# Substitutions in a helical minibinder for a Flavobacteriales beta-barrel protein

The starting design was a 66-residue minibinder with two helices, modelled against the strands of an outer membrane protein with a beta-barrel domain from Flavobacteriales.

Target sequence: MTKIILKAIFIFSLLFSFNETQAQVSVSYFGNSNNTKIGVGYDFNEKLWTELRIYSGTSLANTTAEAVLNYNFLRKEKFRTYVGGGIVVNNLNGIVVPVGVQFTPFENLNNFSFHIELQLMYEVDYEDTFVNGFGGIRYKFN

Starting binder: NELERLKSKLTSTLKKLIKAIKKADDSPDDIPEEENLKQGKEILGLFYTMFLQVPEIQAEIARLNQ

Folding the sequences together gives this model.
């Protein structure tokens, strides 16, 4: 528990260290009725971005970590849709295929987006495939 | 049956989503902001509808397996 909290504080502190110069770093908060995810993302360019995510909603000691690499296949001024691939480890172990949308409706707050993602997951310990949905918000530092 | 109804509903939403994505992809990059915003709202809404539909299908499958 304490180690997870310290890591979260450290990661959060790193984001503030970059706040004036890093338009490419983002934070996300999203979930569903079963799980909450907190993510830190990085945009390599306008097409390709990655995100590290921690599942929350149960005990902090028994969380799942997720890493995804996403490609924006449709990019417009107010929205973008993406597809990606990634992994989950710890309480869930497997492969994920996210498909989602980021919607930026506010004219003078382009760094803020609404985020809905559908994830296909193959969980290797149970050898089972299922789909989850997640909705929330994302903030990109300029 | 209920499962077939739910699957048909999801398939219909997916078809609408694919159509909306293709329409947006075919649109010029310099369309008016209002139309860009409208396309974004439509696509976001369709993703949200599917977000709600998936657990309905999962719950019905679980009910049938009782």
């Amino acid at each position: 528990m304490t180690k997870i909290i310290l890591k979260a504080i450290f990661i959060f502190s790193l984001l503030f260290s970059f706040n004036e110069t890093q338009a490419q770093v983002s934070v996300s908060y999203f979930g569903n009725s079963n799980n909450t995810k907190i993510g830190v993302g990085y945009d390599f360019n306008e097409k390709l971005w990655t995100e590290l995510r921690i599942y929350s909603g149960t005990s902090l000691a028994n969380t799942t970590a997720e890493a995804v690499l996403n490609y924006n296949f449709l990019r417009k001024e107010k929205f973008r849709t993406y597809v990606g691939g990634g992994i989950v480890v710890n309480n869930l172990n497997g492969i994920v295929v996210p498909v989602g949308v980021q919607f930026t409706p506010f004219e003078n707050l382009n760094n803020f987006s609404f985020h809905i993602e559908l994830q296909l997951m193959y969980e290797v310990d149970y050898e089972d495939t299922f789909v989850n949905g997640f909705g929330g918000i994302r903030y990109k530092f300029n | 049956n209920e499962l077939e109804r739910l699957k048909s509903k999801l398939t219909s939403t997916l078809k609408k989503l694919i159509k909306a994505i293709k329409k947006a992809d075919d649109s010029p990059d310099d369309i008016p902001e209002e139309e860009n915003l409208k396309q974004g709202k439509e696509i976001l809404g369709l993703f949200y509808t599917m977000f709600l539909q998936v657990p309905e299908i999962q719950a019905e499958i679980a009910r049938l397996n009782q």

Helix 2 supplied most of the interface. Its Ile43, Leu44, Phe47, Tyr48, Met50 and Phe51 covered a largely hydrophobic target surface that included Phe79, Val101, Phe103, Ile116, Leu118 and Phe134. Farther along, binder Gln58 hydrogen-bonded to the backbone of target Val131. At the opposite end, helix 1 and the connecting loop held target Lys76 through backbone hydrogen bonds and a salt bridge from binder Asp29.

All structures and outcomes here were computed, and none was confirmed by experiment. Each binder mutant was compared with the baseline, the best design up to that point.

## 1. A24Y, G40W and F47I

Binder Ala24 contacted target Lys76 and Phe79, Gly40 grazed Phe79 and Phe103, and Phe47 lay over Val99, Gly100, Val101, Ile116 and Leu118. With A24Y, G40W and F47I installed, the mutant was predicted to be a far inferior binder. It could not be placed reliably. Crowding at the two small residues or loss of the ring could have been responsible.

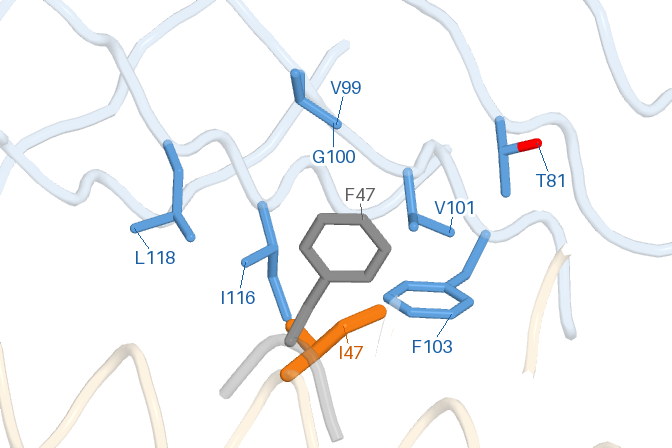
F47I near target Val99, Val101 and Ile116, with the old side chain gray, the new one orange and target residues blue. The close-ups each come from a single predicted structure, whose polar contacts are dashed; the discussion ignores those that don't recur across predictions.

## 2. N36E, L37E and F47Y

Binder Asn36 and Leu37 touched target Lys78, Leu37 also reached Phe103 and Pro105, and Phe47 covered the patch around Val101. N36E, L37E and F47Y, compared with the baseline, were predicted to reduce affinity sharply. No dependable binding arrangement emerged, plausibly because a carboxylate and a hydroxyl were costly to bury against nonpolar surface.

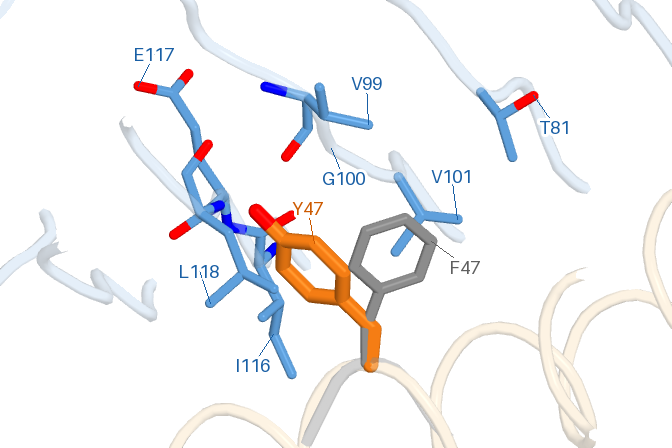
F47Y laid onto the earlier design's pose, near target Val99, Val101 and Leu118.

## 3. P55E

Binder Pro55, in helix 2, had no consistent contact with the target. The predicted call on P55E was greatly enhanced binding. Glu55 hydrogen-bonded to target Ser33, including its backbone, and binder Val54 gained contact with target Asn132. The new polar anchor probably helped, perhaps along with removing a helix-disrupting proline. This mutant became the baseline.

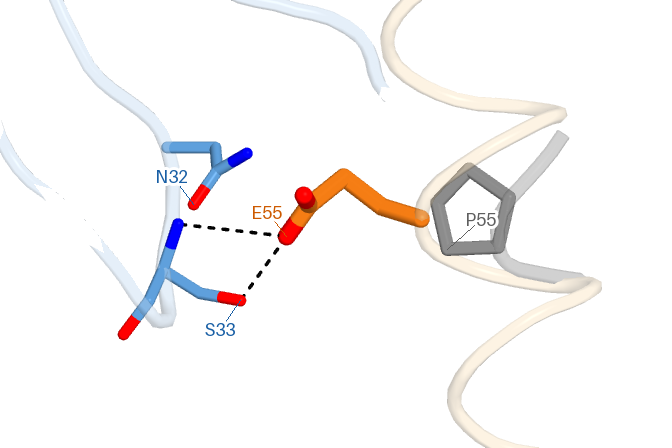
P55E beside target Asn32 and Ser33.

## 4. F51A

Binder Phe51 rested on target Asn32, Gly133 and Phe134. F51A, within this binding region, strongly disfavored binding in the prediction. Ala51 only brushed target Leu118 and Gly133. A glycine leaves room on a strand for a partner's side chain, and in this background a methyl group apparently left too much of it unfilled.

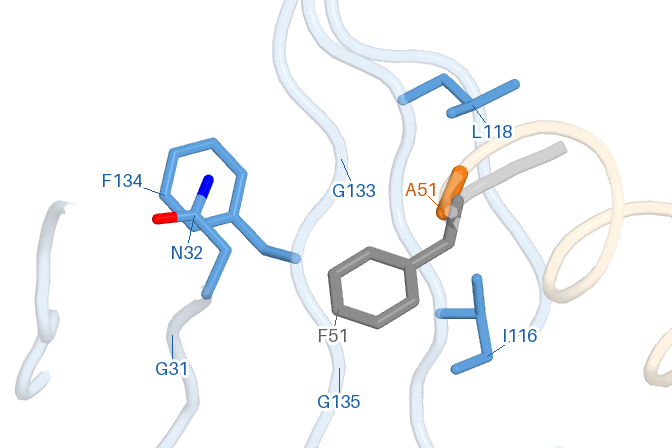
F51A near target Asn32, Gly133 and Phe134.

## 5. K41A

Binder Lys41 leaned on target Phe103. On this prediction, K41A left binding about the same. Ala41 still touched Phe103, and binder Leu44 picked up target Phe114, suggesting that lysine's length and charge were dispensable. The substitution was not kept.

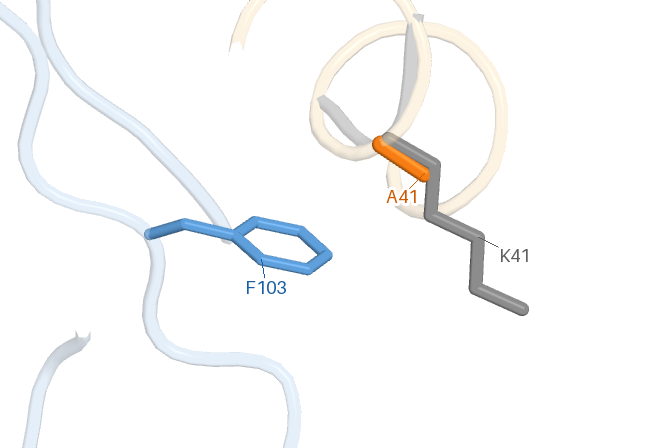
K41A beside target Phe103.

## 6. I43S, F47E and F51V

Binder Ile43 contacted target Phe79 and Val101, while Phe47 and Phe51 covered the strands around Gly100 and Gly133. With I43S, F47E and F51V installed, a much poorer binder was expected. Its position on the target was uncertain. Stripping hydrophobic bulk while putting a charge on a nonpolar patch was the likely cause, though the individual effects could not be separated.

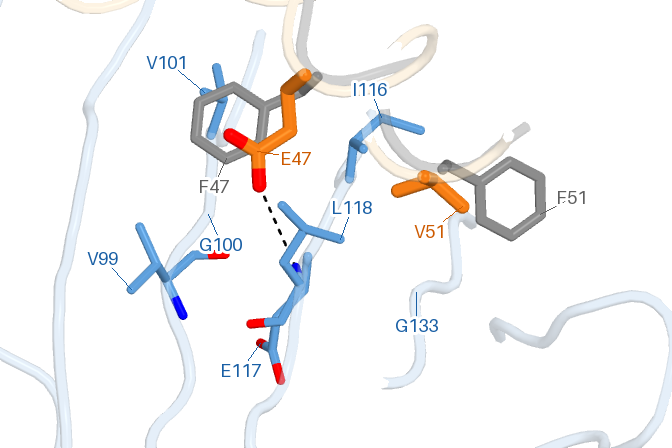
F47E and F51V with target Val101, Ile116, Leu118 and Gly133.

## 7. L10F, L44F and F51M

Binder Leu10 had no stable target contact, Leu44 touched target Phe103 and Ile116, and Phe51 met Asn32, Gly133 and Phe134. Together, L10F, L44F and F51M were predicted to enhance affinity over the baseline.

Phe44 added target Phe114 to the leucine's contacts, Met51 lay against Ile116, Gly133 and Phe134, and Phe10 found no steady partner. Binder Glu55 kept only its bond to the backbone of target Ser33. Fuller hydrophobic packing may explain the gain, but no substitution could be credited alone. All three were carried forward.

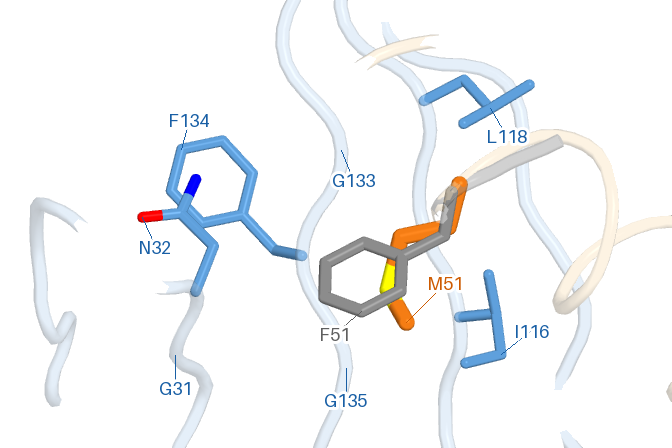
F51M near target Ile116, Gly133 and Phe134.

## 8. E55S

Binder Glu55 hydrogen-bonded to the backbone of target Ser33. For E55S, the predicted verdict was greatly reduced binding. Ser55 made no lasting contact, probably being too short to reach. This suggested that glutamate offered more than the mere absence of proline.

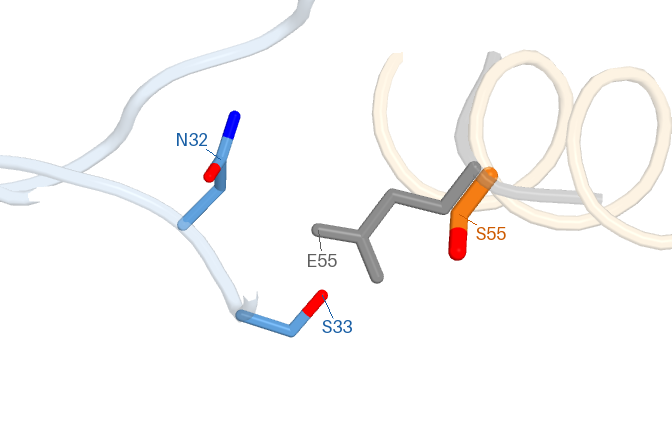
E55S beside target Asn32 and Ser33.

## 9. E55H

E55H replaced the same link to target Ser33 with an imidazole side chain. In the model, this substitution heavily disfavored binding. No trustworthy complex emerged. Histidine can form hydrogen bonds, but its ring presumably could not reproduce the reach and geometry of the carboxylate.

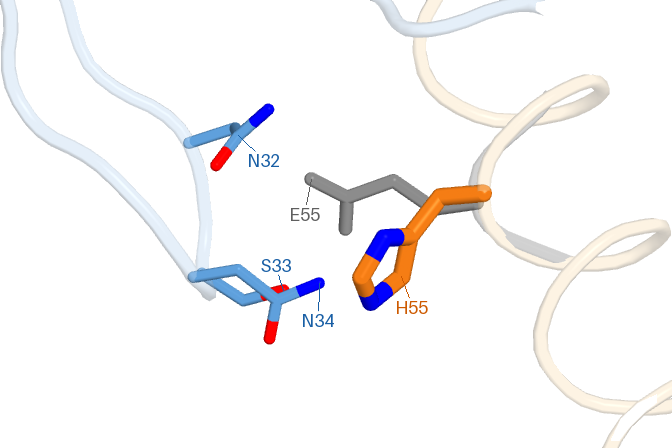
E55H laid onto the earlier design's pose, near target Asn32, Ser33 and Asn34.

## 10. Q58N

Binder Gln58 bonded to the backbone of target Val131. On this prediction, Q58N made binding stronger. Asn58 kept that hydrogen bond and also bonded to target Asn132, although binder Ser27 lost its backbone bond to target Lys76. The shorter amide seemed to fit this strand better, and it joined the baseline.

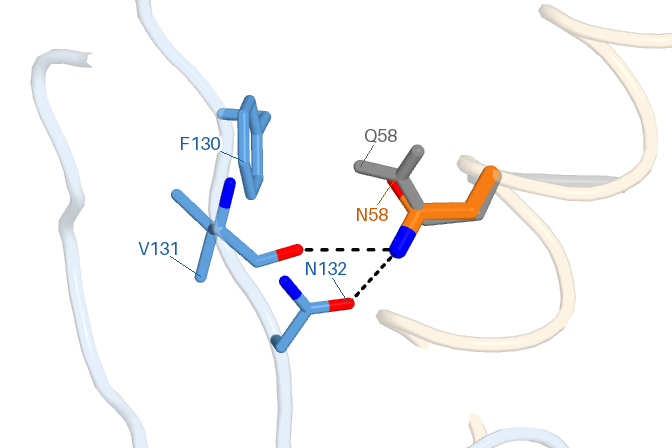
Q58N with target Phe130, Val131 and Asn132.

## 11. N36D, M51A and E60Y

Binder Asn36 touched target Lys78, Met51 covered Ile116, Gly133 and Phe134, and Glu60 had no regular partner. With N36D, M51A and E60Y installed, the mutant was predicted to be a roughly equivalent binder.

Asp36 nestled against target Glu77 and Lys78 and hydrogen-bonded to their backbone. Ala51 retained only Gly133, and Tyr60 remained unengaged. Given the cost of F51A, the new loop bonds or the baseline's intervening substitutions may have cushioned the lost packing. The baseline was unchanged.

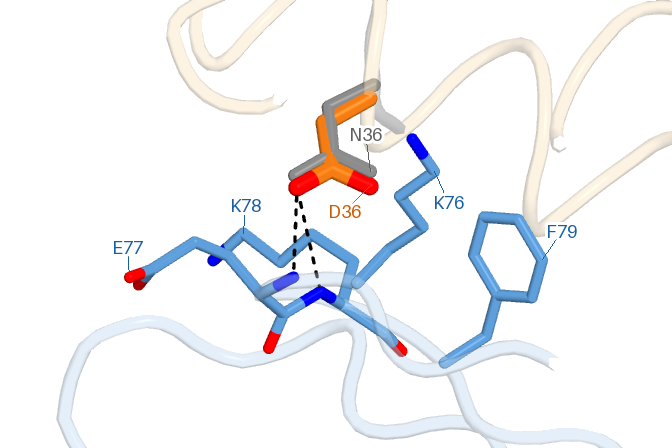
N36D beside target Lys76, Glu77, Lys78 and Phe79.

## 12. I21M, N36E and I61N

Binder Ile21 touched target Phe73, Asn36 touched Lys78, and Ile61 lacked a steady contact. I21M, N36E and I61N were predicted to roughly preserve the baseline's affinity.

Met21 additionally reached target Leu74 and Thr81, while Asn61 stayed unengaged. Glu36 lay along target Lys76 to Phe79 and bonded to the backbone of Glu77 and Lys78, but came close to Glu77's negative charge. Repulsion may have offset the added contacts. None of the three was retained.

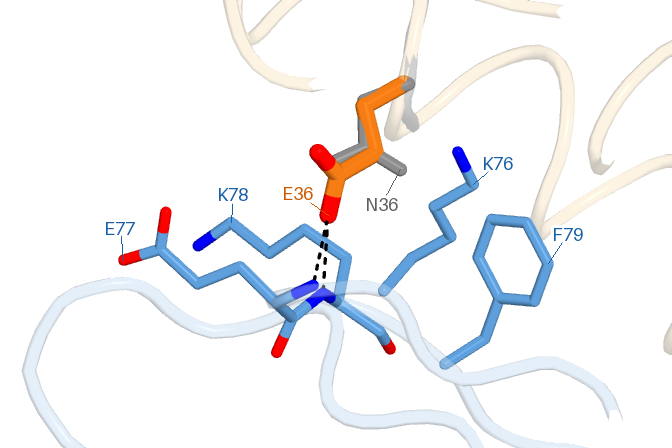
N36E beside target Lys76, Glu77, Lys78 and Phe79.

## 13. Y48F

Binder Tyr48 rested against target Ile116. The computed call on Y48F was reduced binding. Phe48 still met Ile116, so the contacts did not explain why the hydroxyl mattered. Tyrosine stayed.

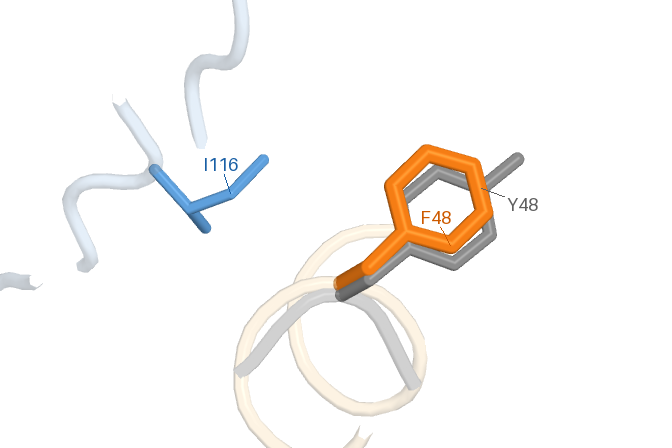
Y48F beside target Ile116.

## 14. N58G

Binder Asn58 hydrogen-bonded to target Asn132 and the Val131 backbone. N58G, at this end of the interface, strongly disfavored modelled binding. The mutant had no reliable placement. Glycine removed the bonding amide and may also have loosened the helix.

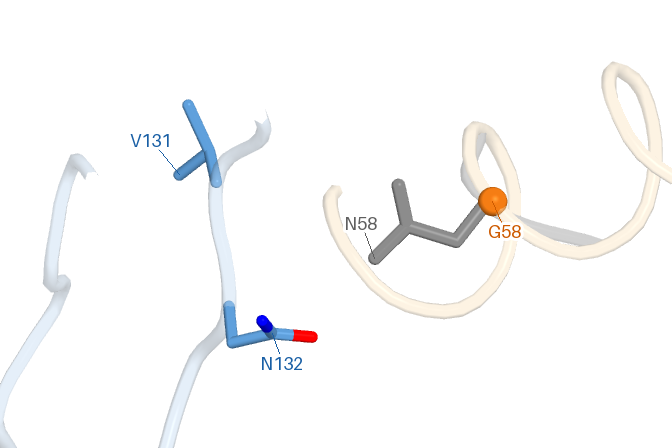
N58G laid onto the earlier design's pose, near target Val131 and Asn132.

## 15. G40W

Binder Gly40 lay just within reach of target Phe79 and Phe103. On this prediction, G40W made binding much weaker. Trp40 contacted both rings, and binder Ser27 regained its bond to target Lys76. However, binder Asn36 lost target Lys78, and Leu37 lost Phe103 and Pro105. The bulky indole probably wedged the preceding helical turn away from the target.

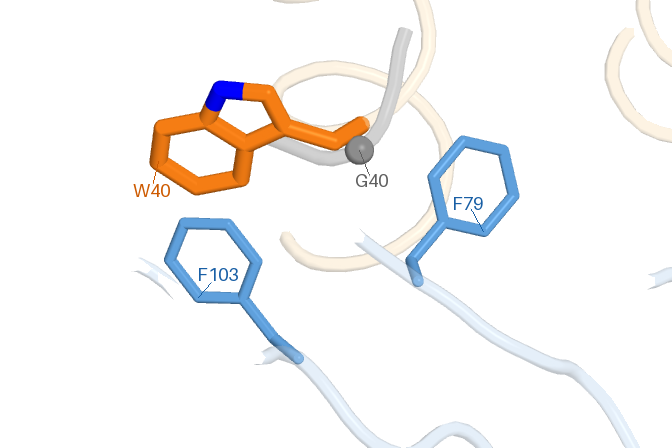
G40W with target Phe79 and Phe103.

## 16. N36V

Binder Asn36 sat against target Lys78. With N36V installed, the design was predicted to be a far inferior binder. No convincing pose was available to show why. Valine, nonpolar and branched near the backbone, may have suited both the helix and the target's polar loop less well than asparagine, aspartate or glutamate.

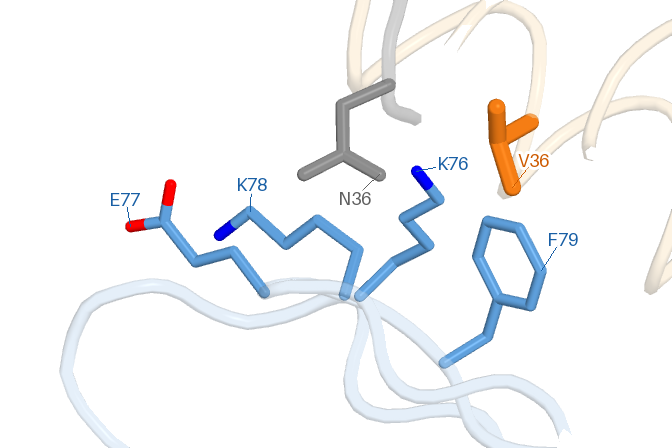
N36V laid onto the earlier design's pose, near target Glu77 and Lys78.

## 17. D25G, N36D and N58M

Binder Asp25 touched target Leu74, Asn36 touched Lys78, and Asn58 bonded to Val131 and Asn132. Compared with the baseline, D25G, N36D and N58M were predicted to reduce affinity greatly.

The binder shifted: Asp36 now met target Phe73 and Leu74, bonding to the latter's backbone, while Gly25 grazed target Lys47 and Met58 grazed Tyr122 and Val124. Binder Tyr48 lost target Ile116. Losing the Asn58 anchor was a plausible cause, consistent with N58G, but was not isolated here.

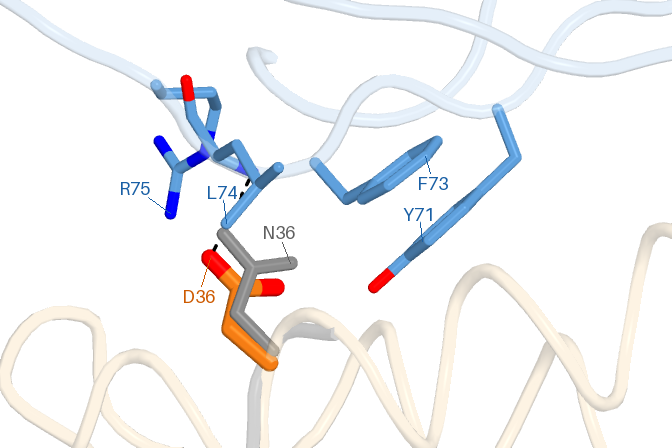
N36D with the old binder laid onto the new pose, near target Tyr71, Phe73, Leu74 and Arg75.

## The best design and what the target wants

The best design was mutant 10, which carried L10F, L44F, F51M, P55E and Q58N. It was predicted to bind far better than the start, with a confidently modelled interface.

Final binder: NELERLKSKFTSTLKKLIKAIKKADDSPDDIPEEENLKQGKEIFGLFYTMMLQVEEINAEIARLNQ

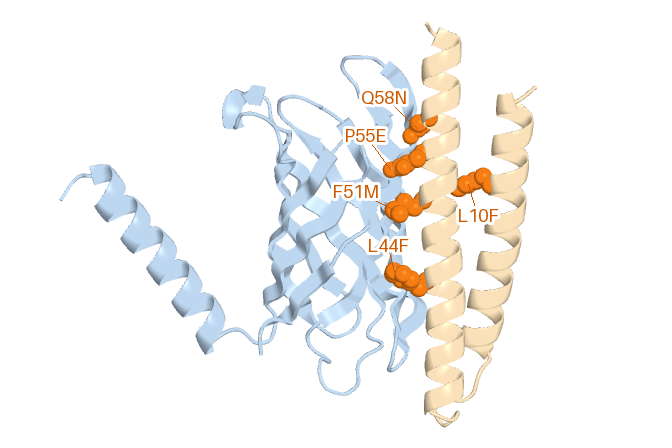
The final complex, with the target pale blue, the binder pale orange and side chains that differ from the start as orange spheres.

The predictions favored a hydrophobic helix face across the strands, with polar anchors at both ends. At the center, binder Phe44 and Phe47 covered the target surface around Val101, Phe103 and Ile116, and Met51 lay over Gly133. Binder Phe10 also touched target Leu118 in the final model, though its own contribution was unknown. Position 48 preferred tyrosine to phenylalanine, while position 41 tolerated alanine.

At one end, the favored anchors were a glutamate at binder position 55, reaching the backbone of target Ser33, and an asparagine at 58, bonding to target Val131 and Asn132. Single substitutions supported both. At the other end, binder Asp29 and Glu33 formed salt bridges with target Lys76 and Lys78, though neither was varied, and binder position 36 appeared to need a polar side chain.

The predictions argued against bulk at binder position 40, valine at 36, proline, serine or histidine at 55, and loss of the amide at 58. Alanine at 51 was tolerated only alongside other changes. Every mutant that replaced Phe47 fared far worse, always with other substitutions present, so the predictions favored keeping that ring and keeping charge off the hydrophobic face around it.